Target, a DUF4913 domain-containing protein from the Rhodococcus erythropolis group: MSFDEEPTADEEPTIDPAFDSVDAFVEGWLSNIINRRINDKNGLKWDPCWWRYPEVDARLTALWWAWETARATVDDGSAMSNWWIHHCDPHMRVLLDADTGPMSGTREDGTWRGHGPLPYEPRPDSDPNQLEQP

Starting nanobody: DVQLQESGGGSVQAGGSLTLSCTASGLTFGGGLMGWYRQAPGKERELIATIFNSGRTTYKDSVQGRFIITRDNTGDNTKSTVTLQMNRLKPEDTAVYYCNTFDAIKLEPTWGQGTRVTVSS

A model of the two together, with the target as the first chain:
Amino acid sequence: MSFDEEPTADEEPTIDPAFDSVDAFVEGWLSNIINRRINDKNGLKWDPCWWRYPEVDARLTALWWAWETARATVDDGSAMSNWWIHHCDPHMRVLLDADTGPMSGTREDGTWRGHGPLPYEPRPDSDPNQLEQP
Amino acid sequence: DVQLQESGGGSVQAGGSLTLSCTASGLTFGGGLMGWYRQAPGKERELIATIFNSGRTTYKDSVQGRFIITRDNTGDNTKSTVTLQMNRLKPEDTAVYYCNTFDAIKLEPTWGQGTRVTVSS
Repeated sequence: MSFDEEPTADEEPTIDPAFDSVDAFVEGWLSNIINRRINDKNGLKWDPCWWRYPEVDARLTALWWAWETARATVDDGSAMSNWWIHHCDPHMRVLLDADTGPMSGTREDGTWRGHGPLPYEPRPDSDPNQLEQP
Repeated sequence: DVQLQESGGGSVQAGGSLTLSCTASGLTFGGGLMGWYRQAPGKERELIATIFNSGRTTYKDSVQGRFIITRDNTGDNTKSTVTLQMNRLKPEDTAVYYCNTFDAIKLEPTWGQGTRVTVSS
């Protein structure tokens, strides 16, 4: 039994966030602190209208909450370093990838609409009455 | 270290105008996001206006159209002056007004000392 790993079922631990939204986090801090080669021939890809991409929006939202958690962890000086290495870097490696990333087709004229959704086929032999699944 | 100084508070009759100023120093990349909060007696501090380094602004509905936030950064982006022009003031605008920025290195908000605004009927 671990005394330090308490269940949080009824606890609403509220971090007082520095930003009110993922939009504010990206515009107010993230986009200013990350300075890389973007949208040139050998650079990474980033659409300034990142919110139009569901995966980008979802990943940055998760990244923002992980950032707020790390920031609020005052008794662990490694928390923010872990955020960079374990959260930010892996997400940015995916998001900014010019070949396979969700914004990889970004054009200066703004006409690219992103990659399509994952193809899907129903599982064979699933319950014939899927709509009545418990 | 980031330091903020507010000025421009005072007393004014309803319908009048005031201009608040906040000088900020010790900034990283111009402060990124800067804002004005206010706290009326007995109430929680509330965000009323923000301005990003890009110049984009947001406003709380209760001040939209009456208040205008602007900023002017030094060329090296270590200092900024943020201004809140308050027009058509109402008694409900009576509060202590605080300038705020996020310290991008310490990762925590920095607050000014506040400047009092009193709007009389």

The site combines target helix residues Ala24, Glu27, Gly28, Trp29, Asn32, Ile33, Trp67, Arg71, Met80 and Trp84 with a loop running from Pro17 to Asp20. Numbering is sequential along each chain, with no antibody scheme, and all edits are to the nanobody. Every structure and every shift in binding here is computed, not measured.

The first trial changes phenylalanine 52 to serine, serine 54 to asparagine and threonine 58 to serine, all in CDR2. Phe52 lies against target Ala24, Glu27 and Gly28, Ser54 hydrogen-bonds to that glutamate, and Thr58 has no steady contact. The variant ranks worse and cannot be placed confidently. Serine probably covers too little of the helix, though the other edits may contribute.

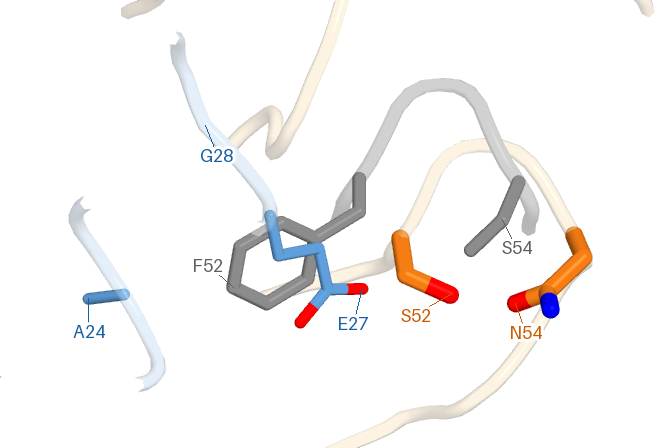
Phenylalanine 52 to serine and serine 54 to asparagine by target Ala24, Glu27 and Gly28, with old side chains gray, new ones orange and target residues blue. Dashes in these pictures mark polar contacts in a single prediction; only those that persist from model to model count as bonds in the text.

Trial 2 pairs phenylalanine 52 to leucine with phenylalanine 29 to threonine, replacing a CDR1 ring that rests on target Asn32. The modelled interface deteriorates, leaving no reliable pose. Losing either ring could be responsible.

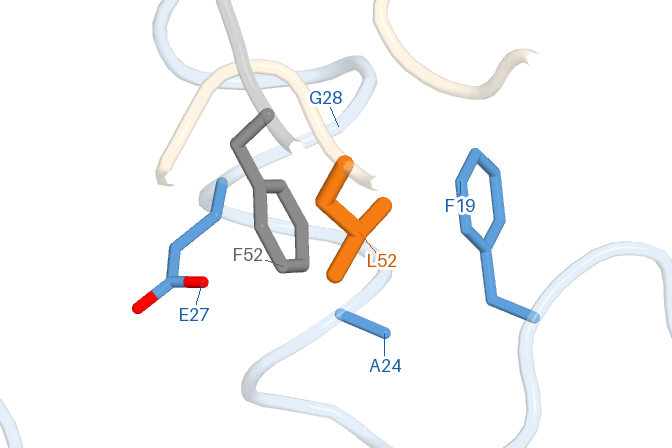
Phenylalanine 52 to leucine near target Phe19, Ala24, Glu27 and Gly28.

Next come leucine 33 to tyrosine and arginine 56 to leucine. Leu33, in CDR1, touches target Phe19, while Arg56, in CDR2, forms a salt bridge with target Glu27. This ranks worse, with uncertain placement. Leucine cannot pair with a carboxylate, and tyrosine may be too bulky.

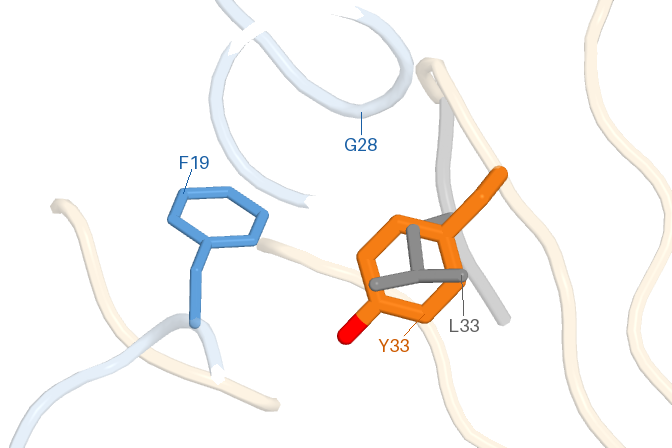
Leucine 33 to tyrosine beside target Phe19 and Gly28.

Trial 4 combines phenylalanine 52 to leucine, on the helix, with isoleucine 105 to phenylalanine, at a CDR3 position lacking steady contact. It ranks worse and has no dependable pose. Leu52 is shared with trial 2, suggesting that hydrophobicity alone is insufficient there.

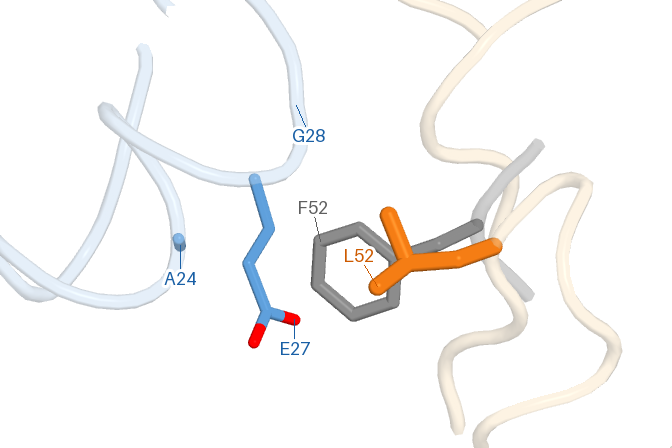
Phenylalanine 52 to leucine against target Ala24, Glu27 and Gly28.

Trial 5 makes phenylalanine 29 to asparagine, beside target Asn32, and phenylalanine 102 to isoleucine. The CDR3 ring at 102 reaches target Ala18, Phe19, Trp29, Trp67 and Arg71. The modelled interface deteriorates, and without a trustworthy pose neither edit can be singled out.

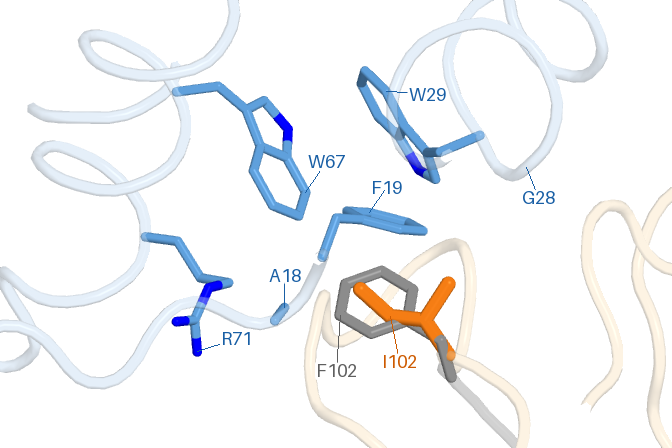
Phenylalanine 102 to isoleucine among target Ala18, Phe19, Trp29, Trp67 and Arg71.

Trial 6 brings leucine 33 to isoleucine, phenylalanine 52 to tyrosine and asparagine 100 to arginine. The first two sit on target Phe19 and the helix respectively, while Asn100, in CDR3, has no steady partner. The design ranks better and becomes the current lead. Ile33 touches target Gly28 as well as Phe19, Tyr52 keeps the helix contacts, and Arg100 hydrogen-bonds to the target's Ala18 backbone. Closer packing and arginine's longer reach could both help.

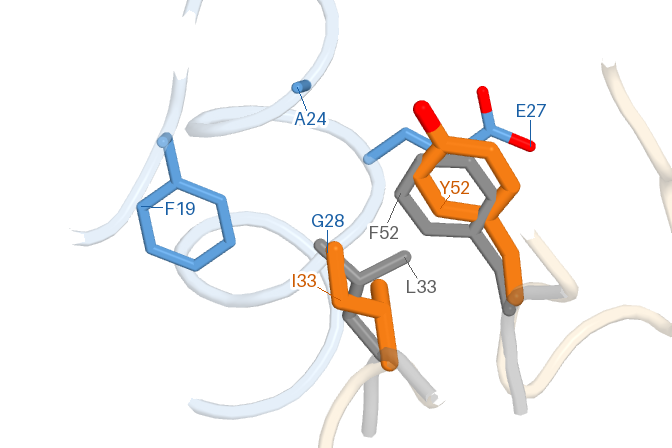
Phenylalanine 52 to tyrosine and leucine 33 to isoleucine by target Phe19, Ala24, Glu27 and Gly28.

From that lead, trial 7 tests isoleucine 33 to histidine, arginine 56 to serine and isoleucine 105 to tyrosine. The old residues respectively touch target Phe19 and Gly28, pair with target Glu27, and graze the target's own Ile33. The modelled interface deteriorates sharply, with no convincing pose. Histidine may fit the nonpolar patch poorly, and serine may be too short for the glutamate.

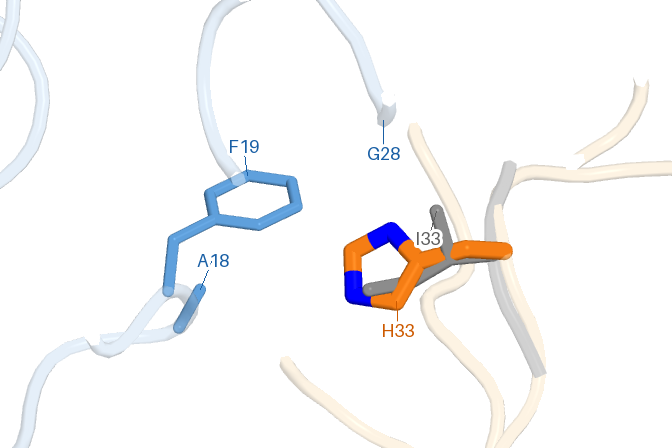
Isoleucine 33 to histidine near target Ala18, Phe19 and Gly28.

Trial 8 applies isoleucine 33 to leucine and tyrosine 52 to leucine, the pair flanking target Gly28. It ranks far worse, and its placement is unresolved. Glycine leaves the helix surface exposed, which plausibly suits a flat ring better than a branched chain.

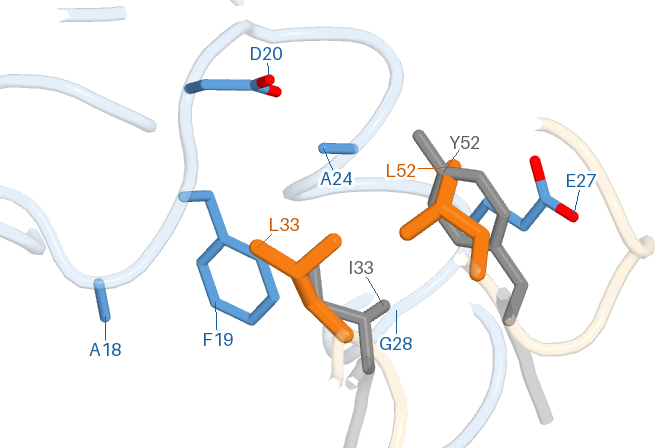
Tyrosine 52 to leucine and isoleucine 33 to leucine around target Phe19, Ala24, Glu27 and Gly28.

Isoleucine 33 to threonine and arginine 56 to asparagine follow, at the contacts with target Phe19, Gly28 and Glu27. The result ranks much worse, without a credible pose. Threonine keeps the branching but offers less nonpolar surface, and asparagine gives up charge and reach, so either could matter.

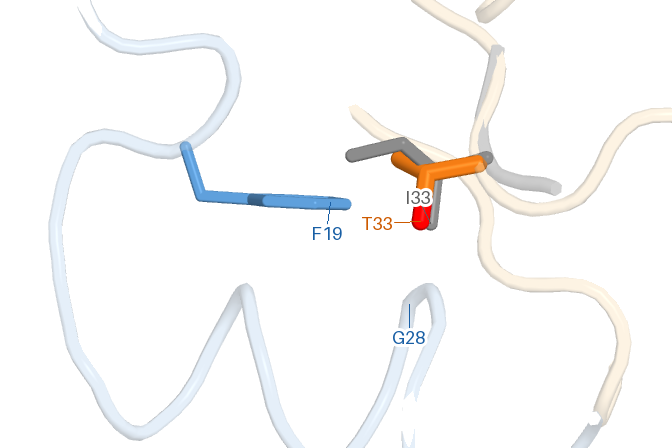
Isoleucine 33 to threonine beside target Phe19 and Gly28.

In trial 10 the edits are tyrosine 52 to glutamine, on the helix, and isoleucine 105 to glutamate, at the edge of target Ile33. The modelled interface deteriorates greatly and no pose is secure. A flexible amide is probably a poor substitute for the ring, though the added charge may also cost something.

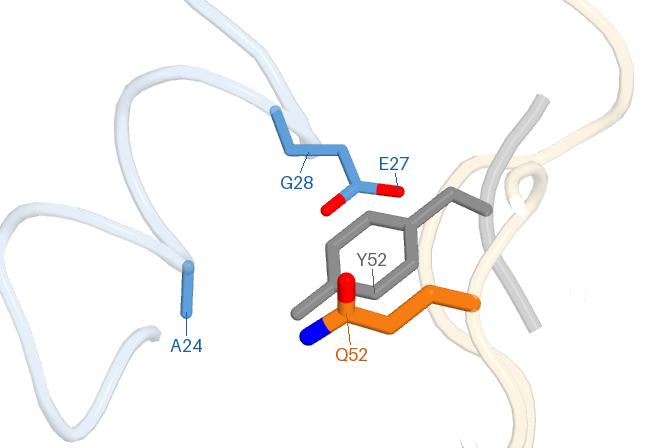
Tyrosine 52 to glutamine by target Ala24, Glu27 and Gly28.

Trial 11 introduces arginine 56 to histidine and leucine 107 to tyrosine. Arg56 pairs with target Glu27, and Leu107, in CDR3, nestles among target Trp29, Trp67, Arg71 and Met80. The modelled interface improves, making this the current lead. His56 hydrogen-bonds to the glutamate and lies against it, so the salt bridge appears dispensable. Tyr107 retains leucine's contacts and adds a hydrogen bond to target Trp84, plausibly suiting an aromatic pocket with a polar partner.

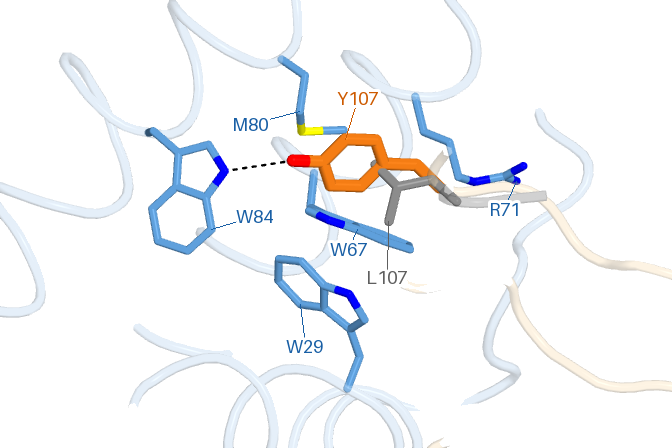
Leucine 107 to tyrosine among target Trp29, Trp67, Arg71, Met80 and Trp84.

Trial 12 takes tyrosine 52 to asparagine, on the helix, and proline 109 to glutamate, where CDR3 just brushes target Arg71. It ranks far worse, with no well-defined pose. Ring loss at 52 is again a suspect, though removing proline could also loosen the loop.

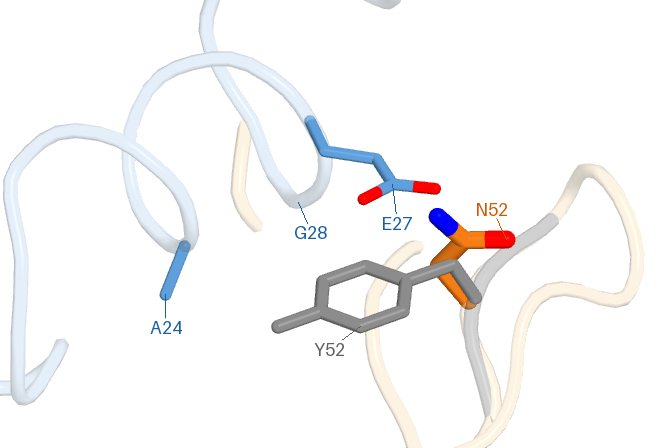
Tyrosine 52 to asparagine near target Ala24, Glu27 and Gly28.

Trial 13 joins phenylalanine 29 to tyrosine with tyrosine 107 to leucine. Phe29 now touches target Asn32 and Ile33, and Tyr107 occupies the tryptophan pocket. The variant ranks worse. Tyr29 has no steady contact, while Leu107 keeps the packing but loses the bond to target Trp84. Either loss might explain the drop.

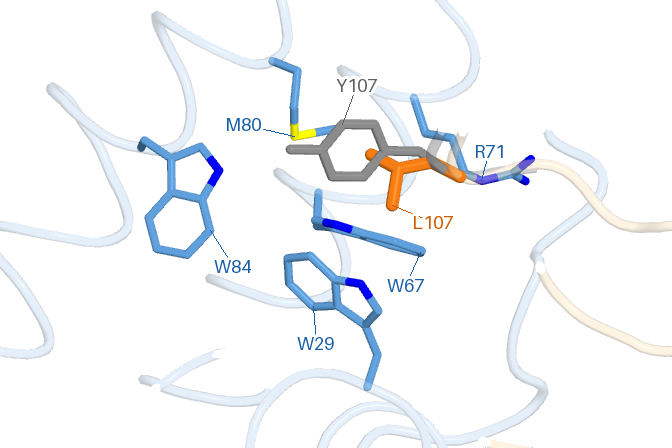
Tyrosine 107 to leucine among target Trp29, Trp67, Arg71, Met80 and Trp84.

Trial 14 uses phenylalanine 102 to isoleucine and threonine 110 to isoleucine. Phe102 spans target Ala18, Phe19, Trp29, Trp67 and Arg71, whereas Thr110 has no steady contact. This ranks better and is carried forward as the current lead. Ile102 keeps only target Ala18 and Phe19, Ile110 gains no partner, and Tyr107 leaves target Arg71. However, binder Asn53 now hydrogen-bonds to target Asn32, and Pro109 meets target Ala18. The smaller side chain may let the nanobody settle differently. Since Ile102 also appeared in trial 5, its effect seems to depend on the surrounding residues.

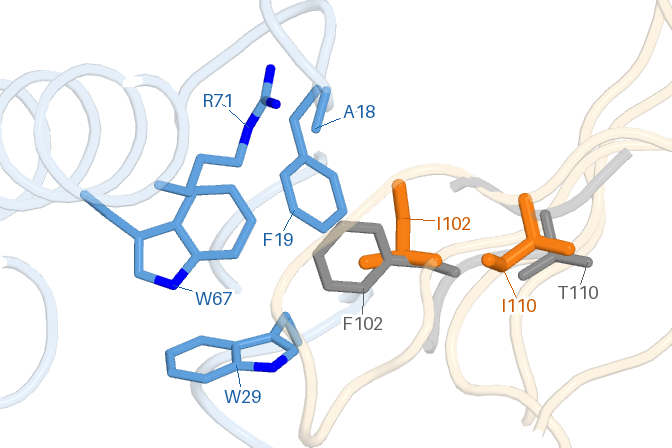
Phenylalanine 102 to isoleucine and threonine 110 to isoleucine, with target Ala18, Phe19, Trp29, Trp67 and Arg71.

Trial 15 couples tyrosine 52 to leucine, on the helix, with isoleucine 102 to phenylalanine, beside target Ala18 and Phe19. The modelled interface deteriorates markedly. Phe102 trades target Phe19 for Trp29 and Trp67, and Tyr107 regains target Arg71. Leu52, though, touches only target Glu27, and binder Asn53 and His56 lose their hydrogen bonds. The extra CDR3 packing apparently cannot offset CDR2 pulling away.

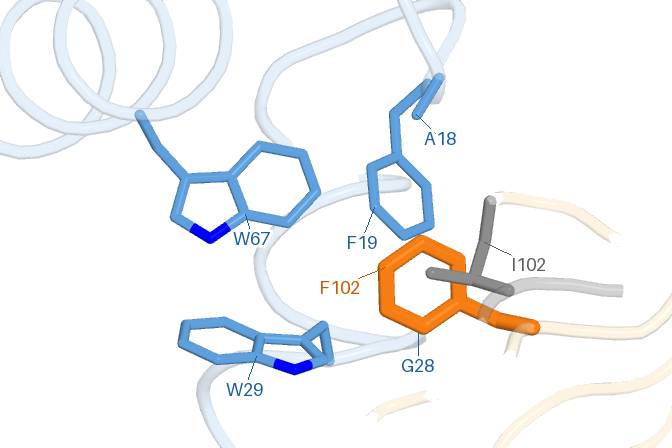
Isoleucine 102 to phenylalanine near target Ala18, Phe19, Trp29 and Trp67.

Trial 16 comprises glycine 32 to proline, asparagine 53 to proline and tyrosine 107 to methionine. Binder Gly32 skims target Glu27, Gly28 and Asn32, while Asn53 and Tyr107 hydrogen-bond to target Asn32 and Trp84 respectively. It ranks far worse. Pro32 makes no steady contact, and Pro53 and Met107 pack without those bonds. Phe29 also loses target Ile33, and Pro109 loses target Ala18. Missing hydrogen bonds and proline-strained loops are both plausible causes.

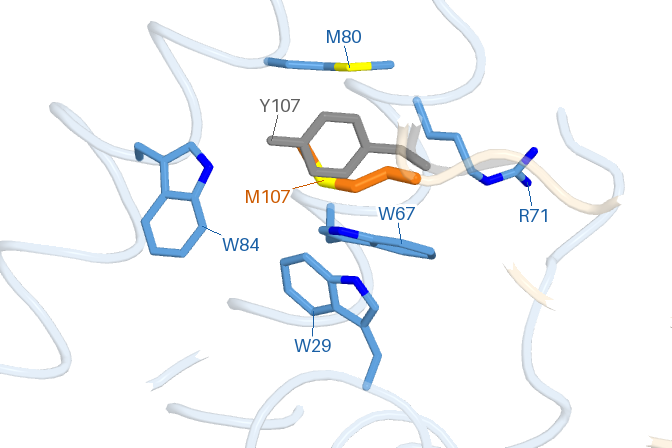
Tyrosine 107 to methionine among target Trp29, Trp67, Met80 and Trp84.

Trial 17 has asparagine 53 to leucine, histidine 56 to arginine and proline 109 to tyrosine, at residues touching target Asn32, Glu27 and Ala18 respectively. The modelled interface deteriorates severely. Leu53 hardly reaches its partner, but Arg56 restores the salt bridge, and Tyr109 hydrogen-bonds to the target backbone at Asp16, Pro17 and Ala18. Losing Asn53's bond may matter, but the contacts do not explain so large a fall.

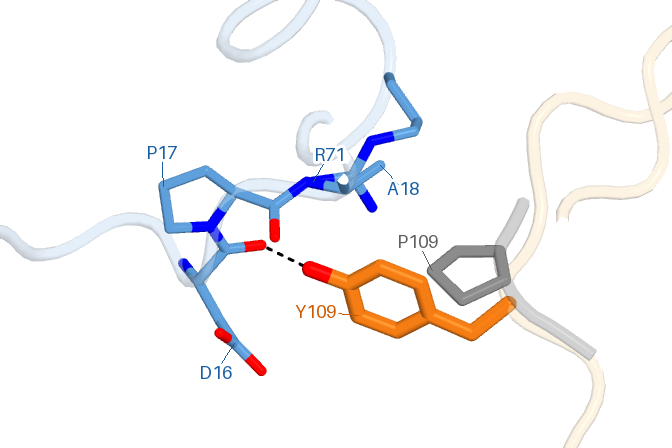
Proline 109 to tyrosine by target Asp16, Pro17, Ala18 and Arg71.

Trial 18 changes isoleucine 33 to threonine and tyrosine 52 to phenylalanine, which together cover target Phe19, Ala24, Glu27 and Gly28. The design ranks much worse. Phe52 keeps the helix contacts, Thr33 swaps its packing for a hydrogen bond to the target's Gly28 backbone, and Asn53 loses its bond to target Asn32. Lost nonpolar packing is a likely cause, though tyrosine's hydroxyl may matter too.

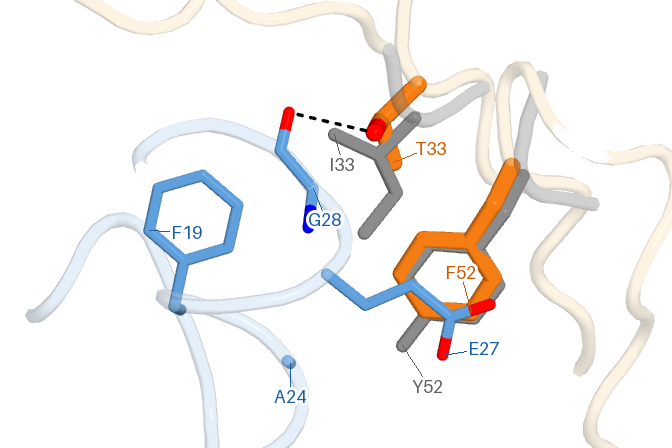
Tyrosine 52 to phenylalanine and isoleucine 33 to threonine by target Phe19, Ala24, Glu27 and Gly28.

The best design overall comes from trial 14 and carries Ile33, Tyr52, His56, Arg100, Ile102, Tyr107 and Ile110. It ranks far better than the start, with a confidently predicted interface.

Final nanobody: DVQLQESGGGSVQAGGSLTLSCTASGLTFGGGIMGWYRQAPGKERELIATIYNSGHTTYKDSVQGRFIITRDNTGDNTKSTVTLQMNRLKPEDTAVYYCRTIDAIKYEPIWGQGTRVTVSS

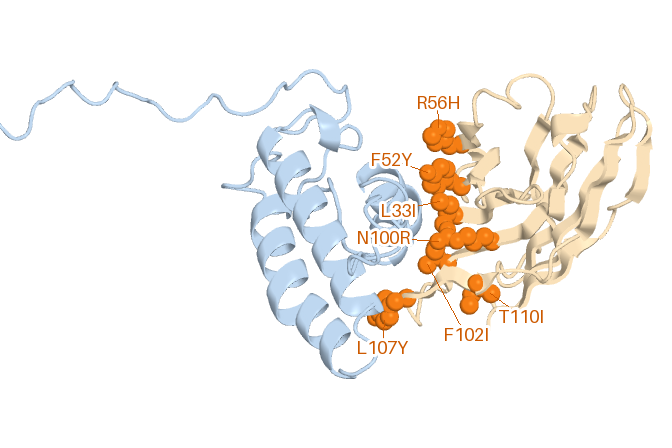
The final complex, with the target pale blue, the nanobody pale orange and side chains that differ from the start as orange spheres.

Edits always came in groups, so individual preferences are inferences. For packing, the predictions favor an aromatic ring at binder position 52, tyrosine in the best design, over target Ala24, Glu27 and Gly28. They favor isoleucine at 33 against target Phe19 and Gly28, phenylalanine at 29 against target Asn32 and Ile33, and tyrosine at 107 among target Trp29, Trp67 and Met80, bonded to Trp84. With these in place, compact Ile102 and Pro109 suit the target loop around Ala18.

Around that core, they favor hydrogen bonds from binder Asn53 to target Asn32, Ser54 and His56 to target Glu27, Arg100 to the target's Ala18 backbone, and the Ala104 backbone to target Trp29. They argue against nonaromatic residues at 52, polar or aromatic ones at 33, prolines at 32 and 53, and gaining contacts elsewhere at the cost of CDR2's hydrogen bonds.